Q: The target is a DUF1987 domain-containing protein from a Bacteroidales bacterium.

Target sequence: MKDLRIEGTKYTPEIIFDCTNKHFSISGNSRPENADAFFKEVFNWFEINGEEVMKLDAVGLIIDLEYFNSSSSKQILNILYKLEYLNPNNTVIKWYYDDEDEEILDAGKEFEEVTSLSFEFHKKR

Starting nanobody, numbered sequentially along its chain: QVQLVESGGGLVQAGGSLRLSCAASGFTFPIIATRWYRQAPGKEREWVAAIRHSNGKTYYADSVKGRFTISRDNAKNTVYLQMNSLKPEDTAVYYCNVKEKDSSGRSTFYWGQGTQVTVSA

Here is the predicted structure of the unmutated complex.
């Protein structure tokens, strides 16, 4: 099991983790009924593929969420700390935000402050 | 010059409590975040908790949520980790890490020496 591909829904994000093509993204909306249960598959993927992620010379994680609730925010931060552990020097968080959505931008800046990861902030329209 | 001193570790029985301290001194620029990490024998270092200095917001790894509390005393320039309901799995060397941010926006990270926590069954 080399890649993770979860289709997005109205309530849950699309997730693509593909080491072969170096494509990592979480996009859409995240307000699952049970965030622990939904994101468990993501952390299981890291357990299986962690050594592969450690070997990558670049990890660009795209975060492109229109909305996420507080329980999802916690899971996103846990993913960031997992990447900080696995590949701190080659990971860049590509944080997308709508110019009108100050809350999404602020959350990205919050995560930049409390982690050791490099961030790029990409304004949408 | 720049110093981080962890203290408060020790031996405690399961179910017990300890409070770790991380005292910071000699910093020229503001500390913007403090984190706690731990490393058990034969394992990699793992993140435990963080506090954002600007607004006091706190963050916890799932393995310690509800049992550990990170807090800060500005007057003493010290960050604490209160560890309650300790389990043998919490046995590790605990390290504090501070993030300093200079006037140009560049961040520097500093590690303390570590303090041993041992939780006996």
């Amino acid at each position: 099991m080399k890649d993770l591909r979860i289709e997005g829904t109205k309530y849950t994000p699309e997730i693509i983790f593909d080491c072969t093509n170096k494509h990592f993204s979480i996009s859409g909306n995240s307000r699952p009924e049970n965030a622990d249960a939904f994101f468990k598959e993501v952390f299981n993927w890291f357990e299986i593929n962690g050594e592969e992620v450690m070997k990558l010379d670049a990890v660009g994680l795209i975060i492109d969420l229109e909305y996420f609730n507080s329980s999802s925010s916690k899971q996103i931060l846990n993913i960031l700390y997992k990447l900080e552990y696995l590949n701190p020097n080659n990971t860049v968080i590509k944080w997308y935000y709508d110019d009108e959505d100050e809350e999404i931008l602020d959350a990205g800046k919050e995560f930049e402050e409390v982690t050791s990861l490099s961030f790029e902030f990409h304004k949408k329209r | 010059q720049v110093q981080l001193v962890e203290s408060g570790g020790g031996l405690v029985q399961a179910g017990g409590s300890l409070r770790l301290s991380c005292a910071a001194s000699g910093f020229t620029f503001p500390i913007i975040a403090t984190r706690w990490y731990r490393q058990a024998p034969g394992k990699e270092r793992e993140w435990v908790a963080a506090i954002r200095h600007s607004n006091g917001k706190t963050y916890y790894a799932d393995s310690v949520k509800g049992r550990f509390t990170i807090s800060r005393d500005n007057a003493k320039n010290t960050v604490y980790l209160q560890m309650n309901s300790l389990k043998p799995e919490d046995t590790a060397v605990y390290y504090c890490n501070v993030k300093e941010k200079d006037s140009s926006g560049r961040s520097t990270f500093y590690w303390g020496q570590g303090t041993q926590v041992t939780v006996s069954a």

A: Every structure and effect on binding here is computed rather than measured, and rests on how a structure prediction model scores the interface.

Q: What does I32T/Y59F/F109Y do to the nanobody?

A: The modelled interface improves, and this mutant becomes the parent. In CDR1, T32 hydrogen bonds to target E113, which isoleucine only rests against. In CDR2, F59 loses the hydroxyl's bond to target E110 but still lies against L77, E110 and V114. In CDR3, Y109 keeps the contact with target S116. Binder R35 and E44 also gain salt bridges to target E84 and K82, respectively. No single mutation can take the credit.

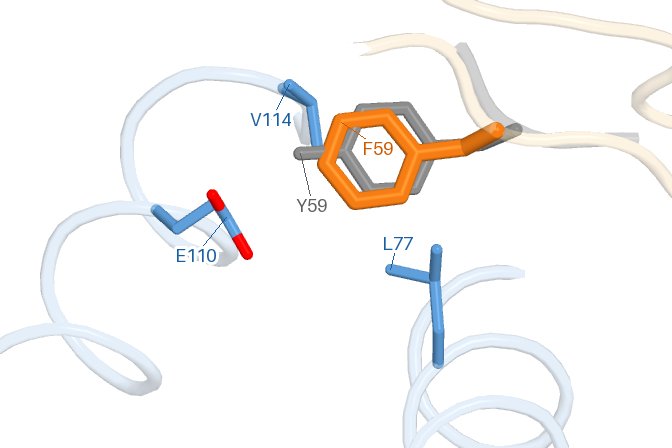
Binder Y59F beside target L77, E110 and V114, with the old side chain gray, the new one orange and target residues blue. Only one of the repeated predictions is pictured each time, with dashes for its possible hydrogen bonds; the text follows the consensus of the predictions, so the two can differ.

Q: How does T32K/R52F fare?

A: It is far inferior by the score, with no reliable placement on the target. In the parent, T32 bonds to target E113, while R52 in CDR2 lies against E113 and forms a salt bridge with E110. A long lysine and a nonpolar ring may fit this acidic patch poorly, though either could be responsible.

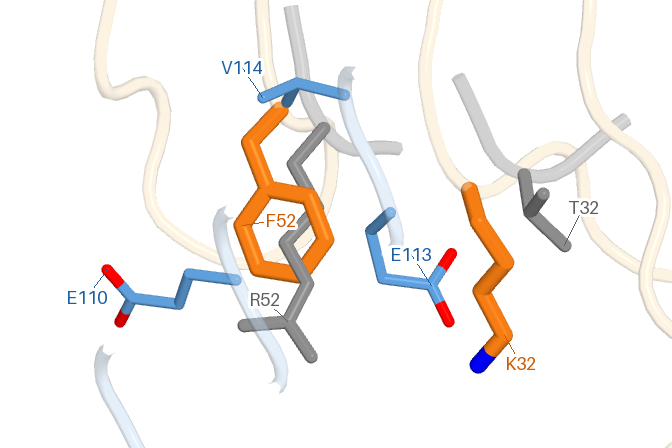
Binder R52F and T32K with target E110, E113 and V114.

Q: And R35S/F59N?

A: The modelled interface deteriorates sharply, leaving the binding mode uncertain. The parent's R35, in CDR1, makes a salt bridge with target E84 and hydrogen bonds to S116 and the V114 backbone. Serine is probably too short to span these partners, and asparagine lacks the ring that F59 sets against target L77 and V114.

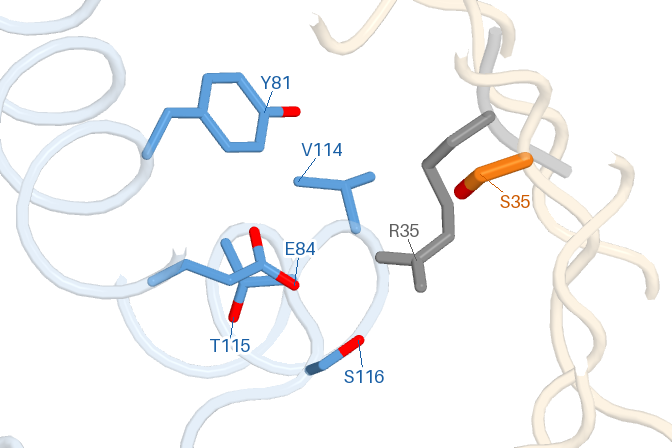
Binder R35S with target Y81, E84, V114, T115 and S116.

Q: What happens with T32Y/K57N/K101H?

A: By the score it is far inferior, and no dependable complex emerges. The parent's T32 hydrogen bonds to target E113, while K57 in CDR2 and K101 in CDR3 form salt bridges with target E110 and E113, respectively. Removing two positive charges here may be costly, or the tyrosine may crowd the helix.

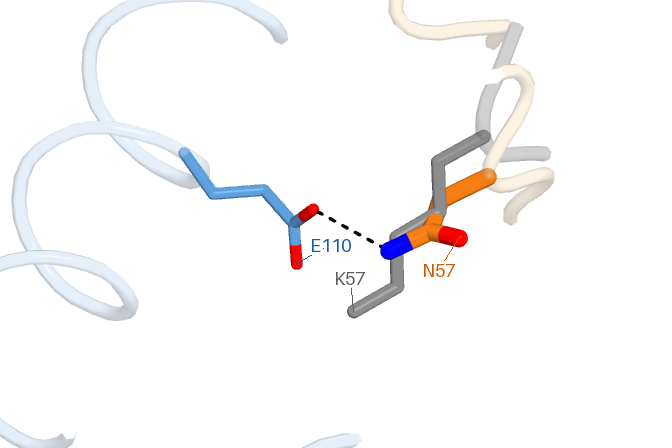
Binder K57N beside target E110.

Q: What about F59Y/Y109F, which restores two starting residues?

A: The modelled interface deteriorates. Y59 regains its hydrogen bond to target E110, and F109 still meets target S116, so the contacts don't explain the decline. Because T32 stays, the comparison favors F59 and Y109 as a pair, and shows that an extra hydrogen bond need not bring a gain.

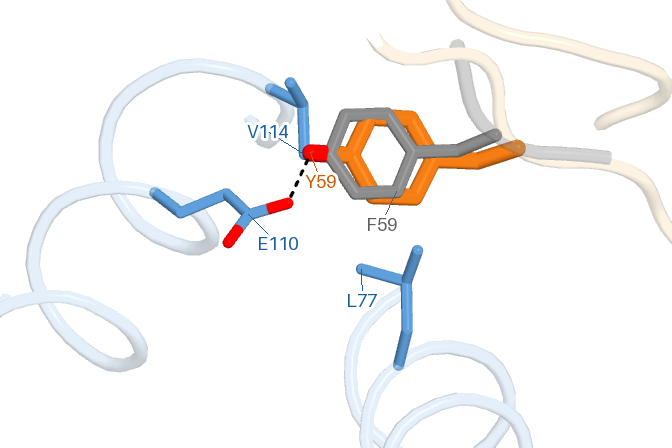
Binder F59Y with target L77, E110 and V114.

Q: How does T32L/Y109N compare with the parent?

A: It is far inferior by the score. L32 touches target E113 but cannot hydrogen bond through its side chain, and N109 meets target S116 without a ring. Binder R35 shifts its bond from target S116 to the T115 backbone, and binder E44 loses its salt bridge with target K82. The cost may therefore extend beyond the mutated sites.

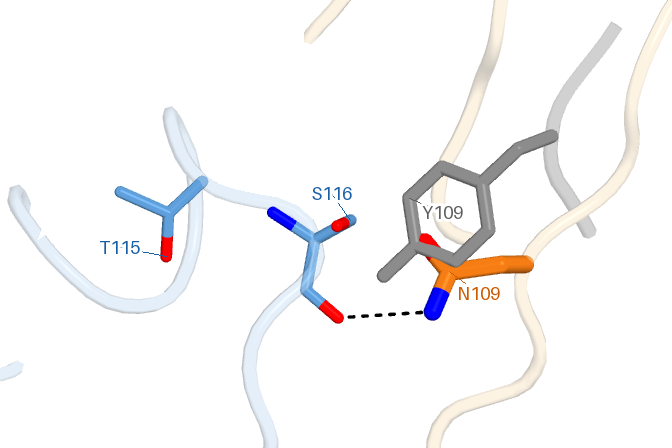
Binder Y109N with target T115 and S116.

Q: What does R35S/A50S give?

A: A large deterioration of the modelled interface, with no trustworthy docking. A50, in CDR2, only grazes target Y81 and V114, so losing the arginine's links to target E84, V114 and S116 seems the likelier cause. R35S/F59N points the same way, although neither mutant isolates R35S.

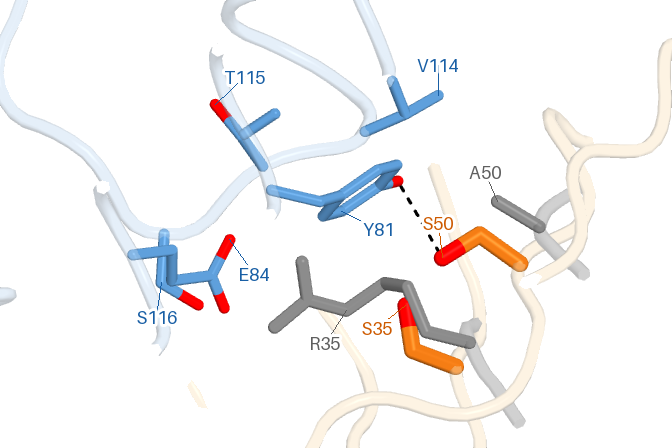
Binder R35S and A50S with target Y81, E84, V114, T115 and S116.

Q: And R52A/S107A?

A: This mutant is superior by the score and becomes the parent. A52 gives up the salt bridge with target E110 and just brushes V114. Binder A33 now settles against target E113, while binder F59 loses contact with E110. Position 107, in CDR3, has no lasting target contact either way. Removing a bulky arginine may let CDR1 sit closer, but S107A could contribute indirectly.

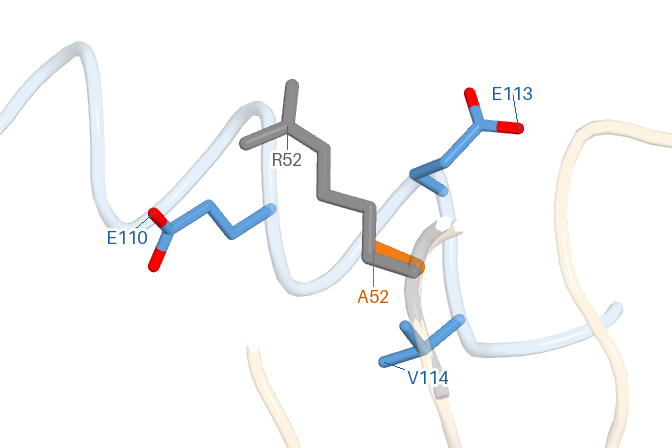
Binder R52A with target E110, E113 and V114.

Q: What comes of A33Y/A50M/K99Y?

A: The modelled interface deteriorates greatly, and the nanobody's position becomes uncertain. The parent's A33 and A50 sit against target E113 and V114, respectively, where larger side chains may not fit. Its K99, in CDR3, donates hydrogen bonds to the backbone of target E112, E113 and T115 at the end of a helix, an arrangement tyrosine is unlikely to reproduce.

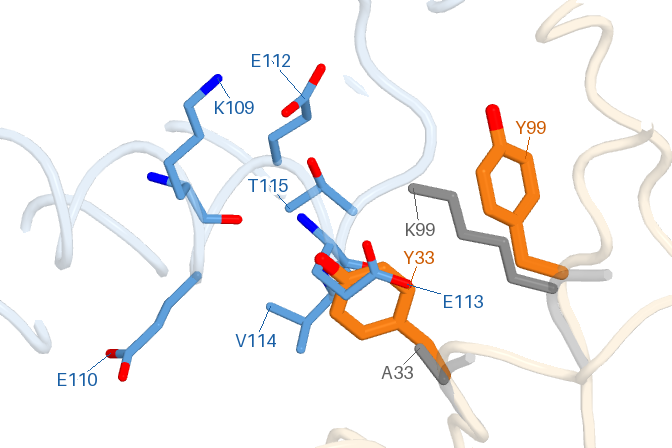
Binder K99Y and A33Y, laid onto the parent's pose, with target K109, E110 and E112 through T115.

Q: How about A33Y/N55H/Y109N?

A: It too is far inferior by the score, without a credible bound arrangement. It replaces the small A33 against target E113, the CDR2 asparagine that hydrogen bonds to target E110, and the ring against target S116. A33Y and Y109N each appear in another poorly scoring mutant, so both are suspects, and N55H is not cleared.

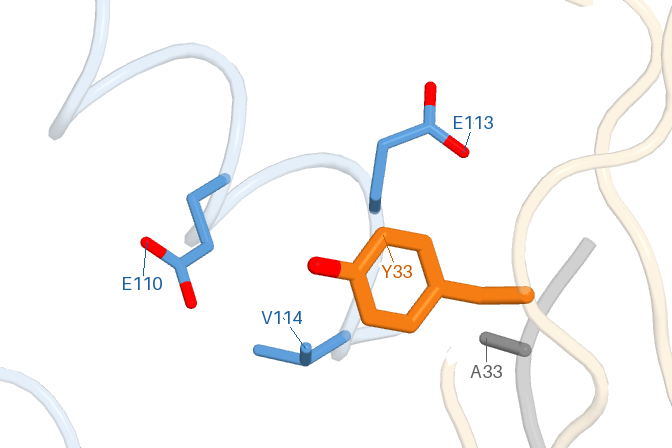
Binder A33Y with target E110, E113 and V114.

Q: What is the effect of R35E/F59W/K99R?

A: The modelled interface deteriorates steeply, and the nanobody shifts. E35 bonds to target Y81 in place of the arginine's partners, perhaps repelled by target E84. W59 additionally reaches target S73, E110 and F111, and R99 bonds to the target backbone from E113 to T115. Binder Y37 loses its bond to target E84, and T32 switches from the E113 side chain to its backbone. The new contacts apparently fail to compensate.

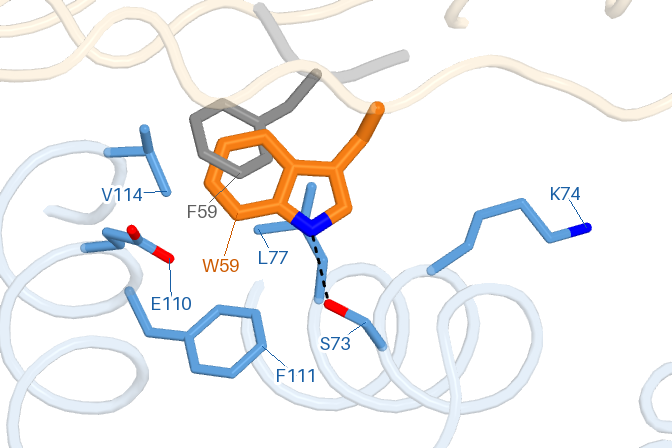
Binder F59W with target S73, K74, L77, E110, F111 and V114.

Q: And F59W/Y109L?

A: It is about level by the score, so the parent stays. W59 again hydrogen bonds to target S73 and adds contacts with E110 and F111, while L109 still meets target S116. Binder T32 and R35 lose their bonds to target E113 and S116, respectively, possibly offsetting the added packing. Tryptophan can thus be accommodated, which casts suspicion on R35E or K99R in the previous mutant.

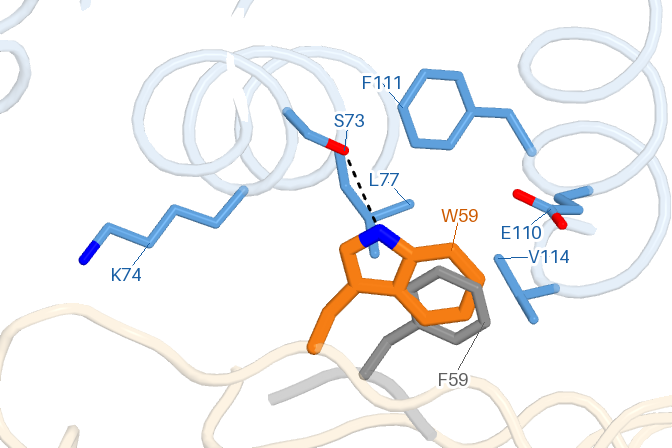
Binder F59W among target S73, K74, L77, E110, F111 and V114.

Q: What does A52L/K57H do?

A: The modelled interface holds roughly steady, and neither mutation is kept. L52 reaches target E110, E113 and V114, while H57 trades the salt bridge with E110 for a hydrogen bond. Binder A33 and A50 lose their contacts with target E113 and V114, so leucine may simply exchange one patch of packing for another.

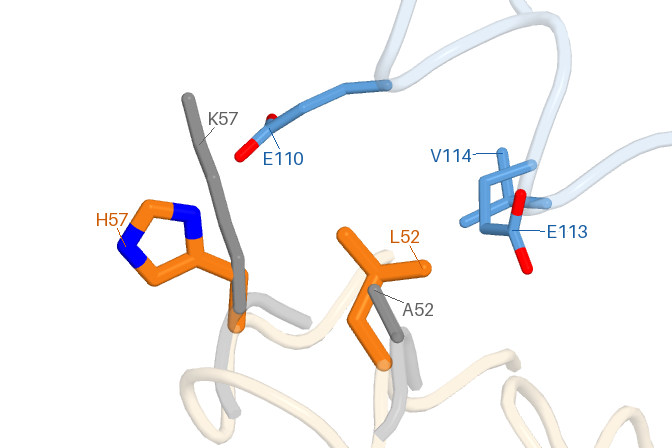
Binder A52L and K57H with target E110, E113 and V114.

Q: Where does R35V/A52F/Y109Q land?

A: Far below the parent by the score, with no convincing placement. Valine cannot make the arginine's polar links to target E84, V114 and S116. Phenylalanine adds bulk near target V114, and glutamine replaces the ring against S116. Losing R35 fits the earlier pattern, though the other mutant with F52 also scores poorly.

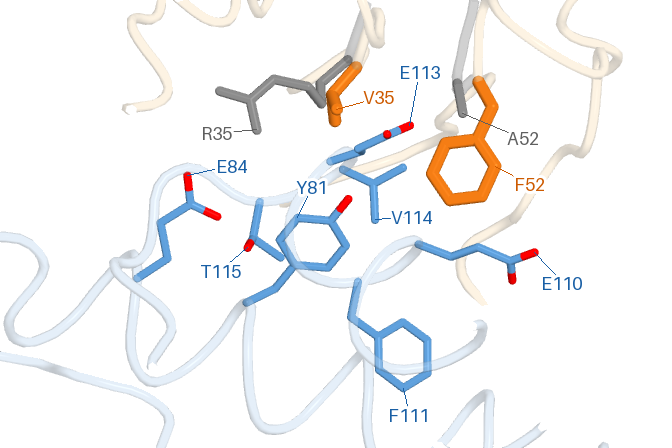
Binder R35V and A52F with target residues including Y81, E84, E110 and V114.

Q: What about R35M/F59Y?

A: The modelled interface deteriorates severely. M35 only skims target Y81 and V114, making none of the arginine's bonds. Y59 bonds to target E110 and binder Y109 to the target T115 backbone, without rescuing it. A long side chain alone seems insufficient at position 35, although F59Y may share the blame.

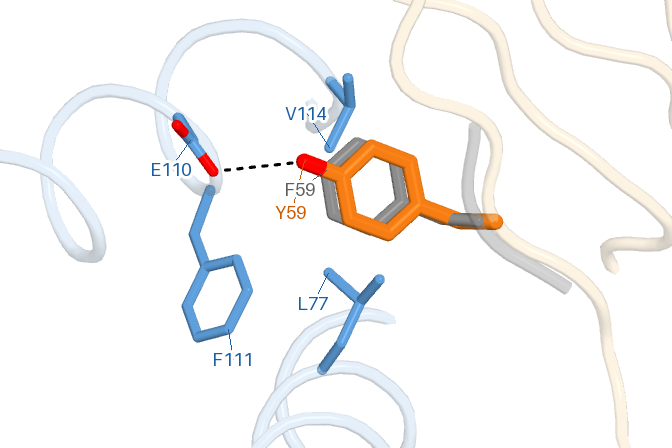
Binder F59Y with target L77, E110, F111 and V114.

Q: How does A52N/K57I fare?

A: The modelled interface improves, making this the new parent. Where alanine hardly reaches the target, N52 lies against target E110 and hydrogen bonds to it. I57 loses the salt bridge but stays against E110, and binder F59 regains contact with it. This glutamate may be well served by a compact neutral donor with nonpolar packing alongside, though the two mutations aren't separated.

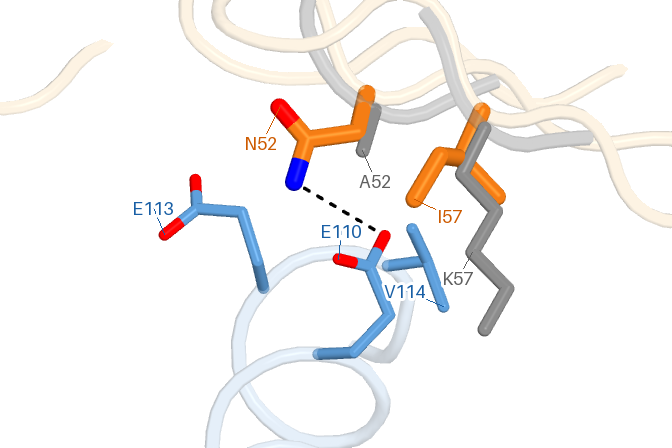
Binder A52N and K57I with target E110, E113 and V114.

Q: And A33F/N55Y/Y109L?

A: It is far inferior by the score, and its binding mode is unresolved. The parent's A33 lightly touches target E113 and V114, perhaps leaving too little room for a ring, and N55Y removes an amide that bonds to target E110. Y109L is tolerated alongside F59W, so the two new aromatics are likelier causes.

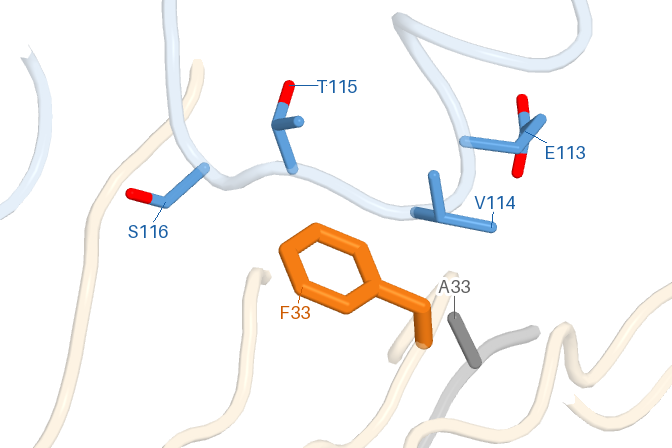
Binder A33F with target E113, V114, T115 and S116.

Q: Which design is best overall?

A: The parent produced by A52N/K57I. Relative to the start it carries I32T/R52N/K57I/Y59F/S107A/F109Y and is far superior by the score, with a confidently predicted interface.

Its sequence: QVQLVESGGGLVQAGGSLRLSCAASGFTFPITATRWYRQAPGKEREWVAAINHSNGITFYADSVKGRFTISRDNAKNTVYLQMNSLKPEDTAVYYCNVKEKDSSGRATYYWGQGTQVTVSA

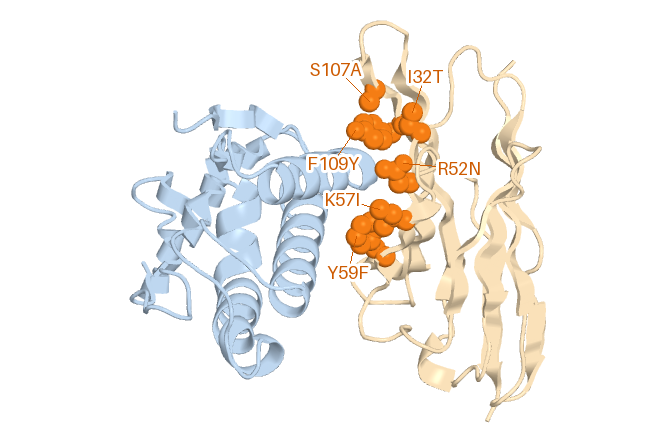
The whole final complex, with the target pale blue, the binder pale orange and side chains that differ from the start as orange spheres.

Q: What does this target want from a binder?

A: The predictions favor an arginine at binder position 35, linking target E84, S116 and the V114 backbone. Every mutant replacing it scores far lower, though always with other mutations present. Framework residues add support, with binder Y37 bonding to target E84, W47 against target Y81, and E44 pairing with target K82.

Along the target's acidic helix, they favor hydrogen bond donors: binder T32 and K101 for E113, N52 and N55 for E110, and K99 for the backbone at the helix end. Positive charge is dispensable at binder positions 52 and 57, where asparagine and isoleucine together do best. For packing, they favor F59 against target L77 and V114 and Y109 against target S116, with tryptophan and leucine tolerated as a pair.

They disfavor mutants with rings at binder position 33 or 55, larger replacements for T32, or amides at 59 or 109, although all these warnings come from combined mutations. Extra contacts alone do not ensure better predicted binding.